Client: The target is an HTH luxR-type domain-containing protein from Paenibacillus.

Target sequence: MNATAIFSPVTLYVSNRFDFTQREAKIYNIVIMNGYSNKEFATALDISERTVRNHFQRMMEKSGVDSTKKMMAIGM

Starting nanobody: QVQLQESGGGLVQPGGSLRLSCAASGSTSRPIYSGWYRQPPGKQREWVATILVFGGTNYADSVKGRFAISRDNAKNTVYLQMNDLKPEDTAVYYCNADYLTEDSWGQGTQVTVSS

Here is the predicted structure of the unmutated complex.
Amino acid sequence: MNATAIFSPVTLYVSNRFDFTQREAKIYNIVIMNGYSNKEFATALDISERTVRNHFQRMMEKSGVDSTKKMMAIGM
Amino acid sequence: QVQLQESGGGLVQPGGSLRLSCAASGSTSRPIYSGWYRQPPGKQREWVATILVFGGTNYADSVKGRFAISRDNAKNTVYLQMNDLKPEDTAVYYCNADYLTEDSWGQGTQVTVSS
């Protein structure tokens, strides 16, 4: 059994369209689809917000947006 | 590089319980995703349970209501409480964790349910 069944249809669409890796798709599905902030995610992972932003940079480059809020919007 | 070590496996009679532990070392962050998989004798590895960074959990149908995944962030350890064990639960159990930059797998711990 794989984790594909827990991805929303929006996550599957966005990930396929923008060539997200499996890890990026998991992050999109958990964090961005549920509206968690960079600060909330950083606290949960016990890392800095800057580190979170650095890891999201690749996803933003792939999707052509400059914020996680805009990244969620491209799936609407 | 993150290393995961499972413990808590063993031989148990049907209806018994075991708690598996998965301790992480070498990590600079908490995992986004942690999970347990198992490989029964002669079969492919199958998913058992998942816990997400924000606390959501999911289980395979075959273990729902009998197994519980949990996490202790202070100890960097994920647990699998296995109750009402059946012979079909016999397998090598592997933990898995996904971090921002890498994923990691343990070496496995044997669980044998036999009378």

Consultant: All structures and binding outcomes here come from computed models, not measurements.

Client: Numbering each chain sequentially, how do you rate the binder mutations I32→G, F54→V and L100→F together?

Consultant: Very harmful, most likely, and no reliable pose emerges. In the starting design, these residues of CDR1, CDR2 and CDR3, respectively, all pack against target F41. Shrinking two and enlarging the third probably spoils that hydrophobic fit.

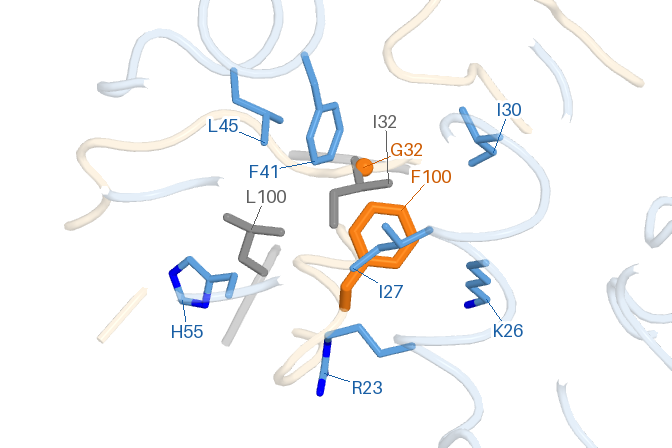
L100→F and I32→G overlaid on the earlier pose near target I27, F41 and H55, with old side chains gray, new ones orange and target residues blue. Dashes in these pictures mark polar contacts in a single prediction; the text counts only contacts that most of the models share.

Client: What's the verdict on T28→A, S29→T and Y99→L?

Consultant: Unfavourable, with weaker predicted binding and an uncertain pose. Originally, T28 and S29 in CDR1 only graze the target, while Y99 in CDR3 hydrogen-bonds to target R23 through its backbone. Leucine could do that too, so the contacts don't explain the loss.

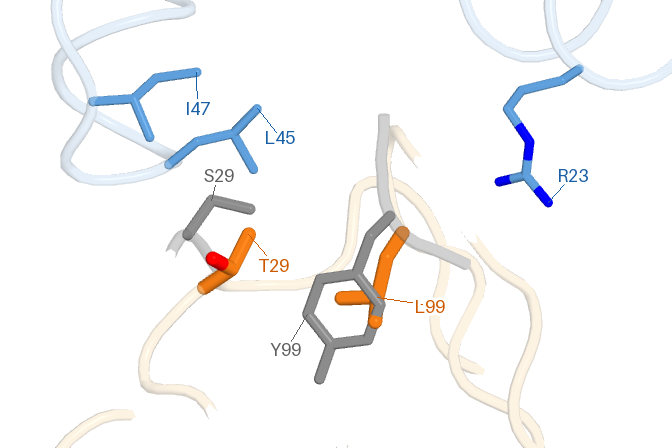
S29→T and Y99→L with target R23, L45 and I47.

Client: Would L52→N, F54→L and N58→L in CDR2 disrupt binding?

Consultant: Yes, binding is predicted to suffer, and the pose becomes doubtful. In the starting design, L52 rests on target I30, N58 brushes I6, and F54 lies against I30, Y36, F41 and A44. Losing that aromatic ring is a plausible cause, though it isn't tested alone here.

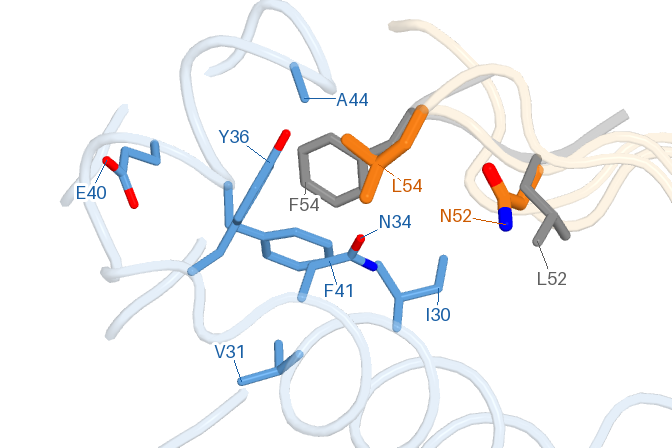
F54→L and L52→N with target I30, Y36, F41 and A44.

Client: Should S29→H, P31→I and D98→N go into affinity maturation?

Consultant: No; they seem to undermine binding badly, leaving no dependable pose. S29 and P31 hardly reach the target, but D98 in CDR3 forms a salt bridge with target K26, which neutral asparagine cannot. Replacing proline might also reshape CDR1.

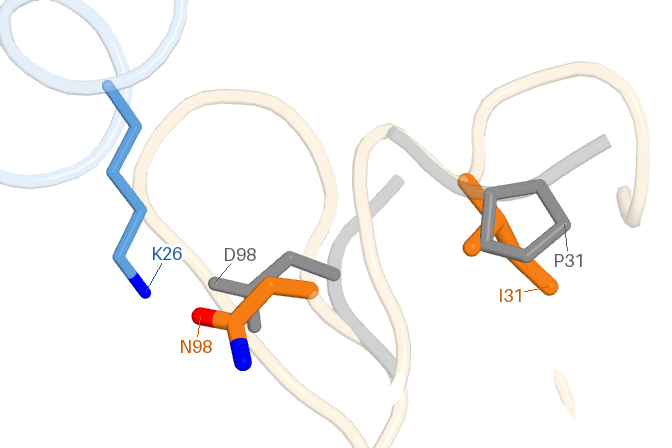
D98→N and P31→I overlaid on the earlier pose, with target K26.

Client: Do T28→S, L52→D and D98→E make the binder stick better?

Consultant: Yes, predicted binding improves, and this candidate becomes the current lead. The longer E98 keeps the salt bridge to target K26 and also packs against it. S28 remains peripheral, and D52 still touches target I30. Elsewhere, binder V53 gains target F41 and the L100 backbone bonds to R23, while I32 loses I27. Glutamate's reach may help, but the three mutations share the credit.

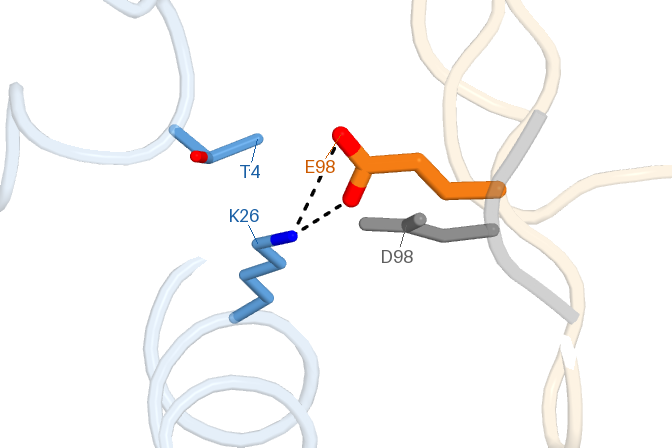
D98→E with target T4 and K26.

Client: Rate L100→I on the current lead.

Consultant: Neutral, most likely, so the lead stays. Isoleucine keeps the backbone bond to target R23 and the packing on I27 and H55, but gives up F41 and L45. The site apparently accepts either branched hydrophobic shape.

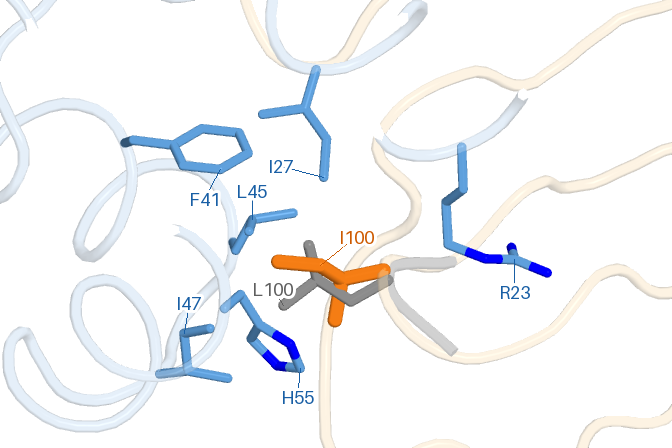
L100→I with target R23, I27, F41, L45 and H55.

Client: What's the verdict on R30→F, S34→T and L100→I?

Consultant: Neutral. Predicted binding is about unchanged, and they aren't adopted. In CDR1, F30 loses arginine's hydrogen bond to the target A44 backbone, but keeps the backbone pairing with L45 and the packing on L45 and D46. Binder position 34 makes no lasting contact either way. I100 loses its R23 bond and now packs only on target I47 and H55.

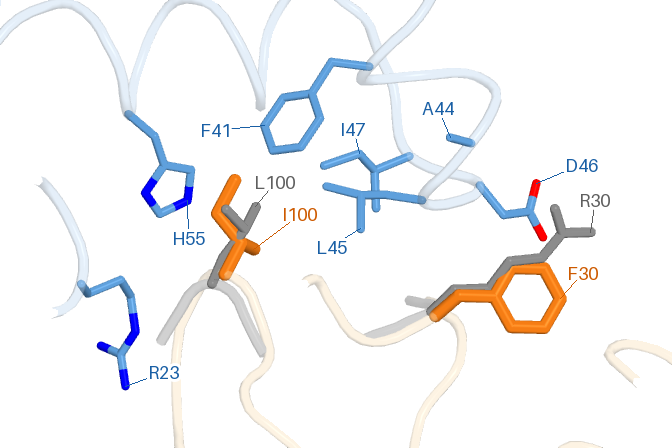
L100→I and R30→F with target A44, L45, D46, I47 and H55.

Client: Would E98→K disrupt binding?

Consultant: Yes, severely, according to the prediction, and no convincing pose remains. The mutation replaces the salt-bridge partner of target K26 with another positive charge, so repulsion is the likely reason.

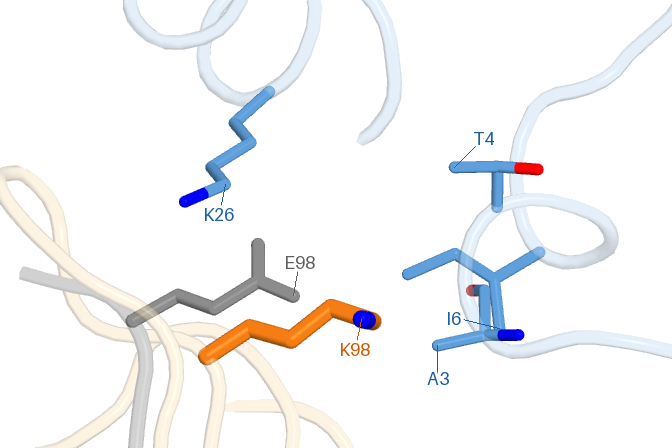
E98→K with target A3, T4, I6 and K26.

Client: Should Y33→F, D52→F and G56→E go into affinity maturation?

Consultant: No; they seem to weaken binding. F33 in CDR1 still packs on target K26 and I30, F52 keeps I30, and both add T4. Position 56 in CDR2 stays out of steady contact. Binder W47, in the framework, gains target M1 and N2, and I32 regains I27, but V53 loses F41, F54 loses I30 and L100 loses I27. The new contacts may come at the expense of the central fit.

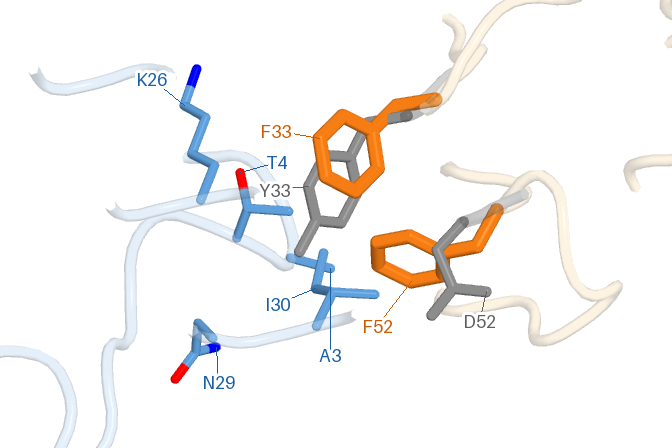
Y33→F and D52→F with target T4, K26 and I30.

Client: Do V53→I, F54→W and L100→G make the binder stick better?

Consultant: No, predicted binding is far worse, with no trustworthy pose. In the current lead, all three positions touch target F41. The larger CDR2 residues may crowd that surface, while glycine removes the CDR3 side chain that covers target I27, L45 and H55 as well.

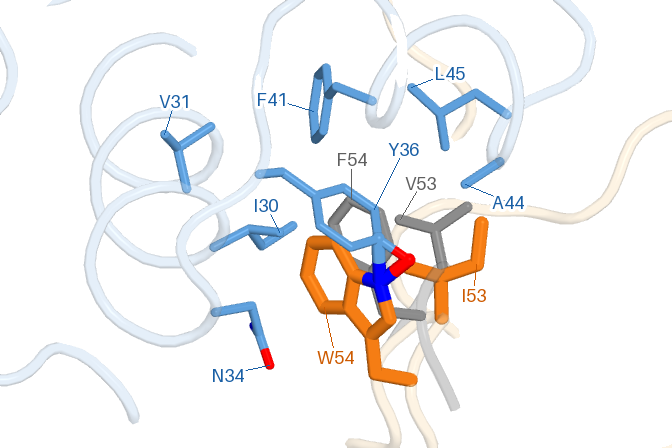
F54→W and V53→I with target Y36, F41, A44 and L45.

Client: Rate Y33→F alone.

Consultant: Neutral, most likely, so the lead is unchanged. Either ring packs on target K26 and I30, suggesting that the hydroxyl contributes little. Nearby, binder I32 trades target F41 and L45 for I27.

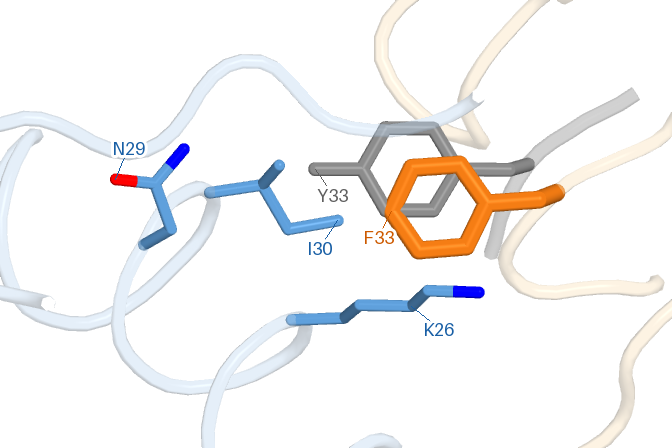
Y33→F with target K26, N29 and I30.

Client: What's the verdict on Y33→D?

Consultant: Favourable: predicted binding improves, making this the current lead. Aspartate gives up the ring's contact with target I30 but forms a salt bridge to K26, alongside binder E98. Binder I32 moves from target F41 and L45 to R23, K26 and I27, and L100 loses I27. This single mutation suggests that pairing with the lysine's charge is worth more than laying a ring against it.

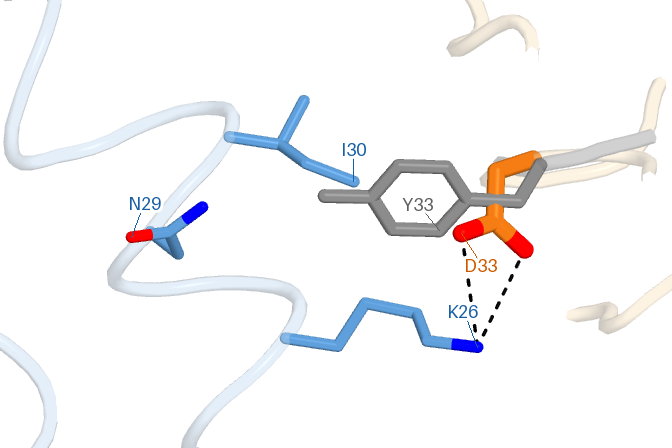
Y33→D with target K26, N29 and I30.

Client: Would F54→Y disrupt binding?

Consultant: Yes, it is predicted to weaken binding, so F54 stays. Tyrosine still touches target I30, Y36, F41 and A44, but loses E40, and binder V53 slips off F41. The hydroxyl probably fits poorly in this largely hydrophobic site.

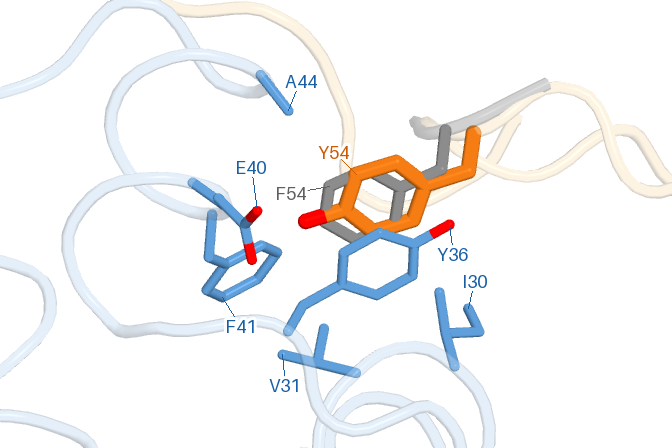
F54→Y with target I30, Y36, E40, F41 and A44.

Client: Should R30→F, L100→I and D103→E go into affinity maturation?

Consultant: Yes; they seem to boost binding, and this candidate becomes the current lead. F30 again loses the bond to target A44 while keeping L45 and D46. I100 exchanges target F41 and L45 for I47 and T51, retaining H55. In CDR3, E103 only skims target R23, as D103 does in the preceding lead. The first two mutations look neutral in the earlier combination with S34→T, so E103 or the presence of D33 may matter, but the contacts don't settle it.

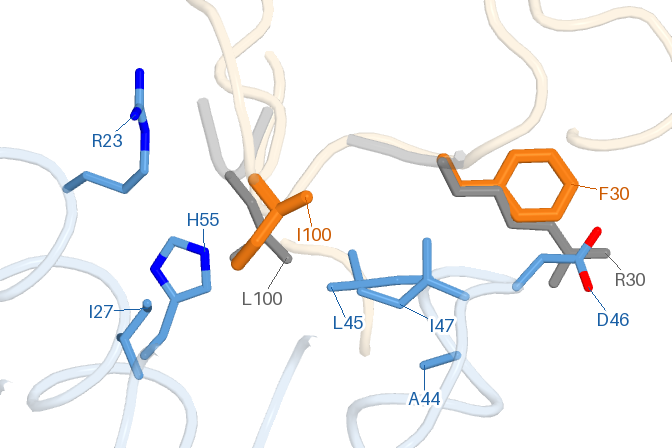
L100→I and R30→F with target A44, L45, D46, I47 and H55.

Client: Does S34→T alone make the binder stick better?

Consultant: No, predicted binding stays roughly where it is, and S34 remains. Neither side chain holds a contact with the target, and binder N58 coming off target I6 appears to cost little.

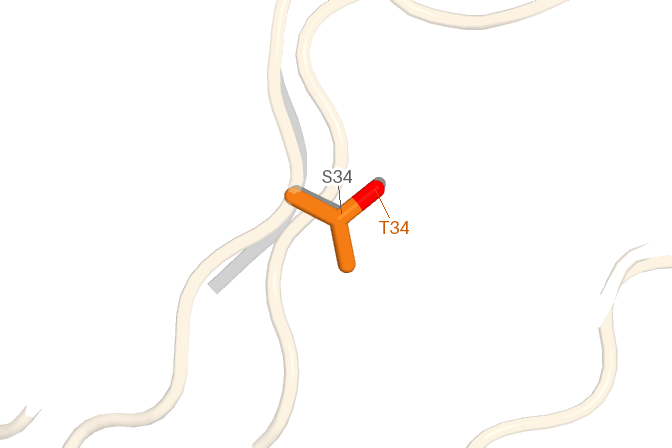
S34→T, with no target residue near enough to draw.

Client: Rate D33→F, F54→L and I100→L.

Consultant: Very harmful, most likely, and the pose is unresolved. The candidate removes one salt bridge to target K26 and the ring that lies against Y36 and F41. Leucine at binder position 100 is tolerated in earlier leads, so the other two mutations are the likelier causes.

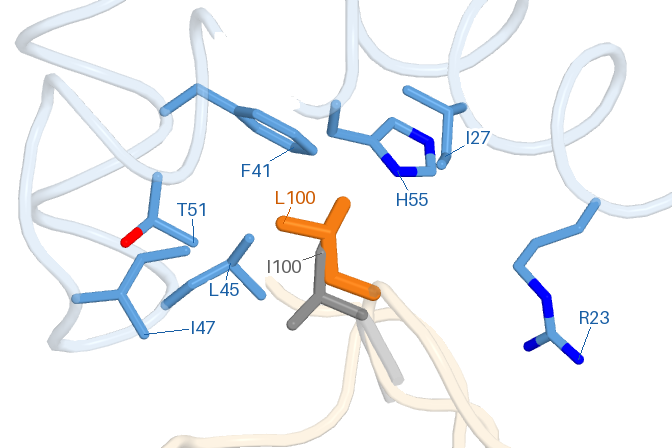
I100→L with target F41, L45, I47, T51 and H55.

Client: Which design comes out best overall?

Consultant: The one carrying T28→S, R30→F, Y33→D, L52→D, D98→E, L100→I and D103→E. It has a confidently modelled interface and far better predicted binding than the start.

Final sequence: QVQLQESGGGLVQPGGSLRLSCAASGSSSFPIDSGWYRQPPGKQREWVATIDVFGGTNYADSVKGRFAISRDNAKNTVYLQMNDLKPEDTAVYYCNAEYITEESWGQGTQVTVSS

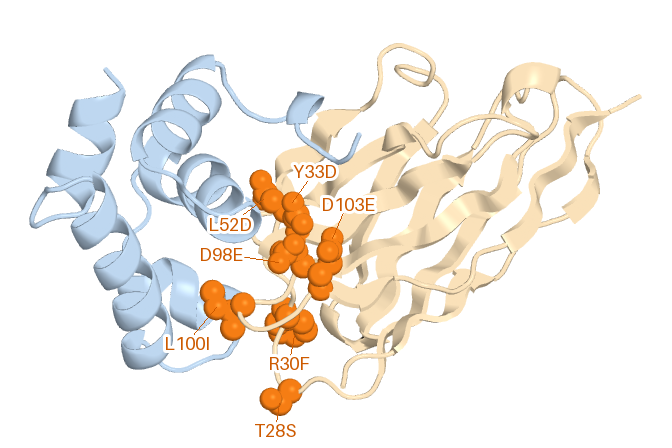
The whole final complex, with the target pale blue, the binder pale orange and side chains that differ from the start as orange spheres.

Client: What does this target want from a binder?

Consultant: The predictions favour acidic side chains facing its basic patch: binder D33 and E98 both pair with target K26, and E98 also pairs with R23, against which I32 packs. They favour hydrophobic cover next door, with binder F54 against target I30, Y36, F41 and A44, and V53 against F41, A44 and L45. Binder position 100 suits leucine or isoleucine near target H55. Backbone hydrogen bonds from binder positions 30 and 99 to target L45 and R23 complete the interface, with arginine or phenylalanine tolerated at 30.

The clearest things to avoid are a positive charge at binder position 98 and a hydroxyl on the ring at 54. Every candidate replacing F54 fares worse, as do both that put glycine at a hydrophobic contact, although most of these carry other mutations too.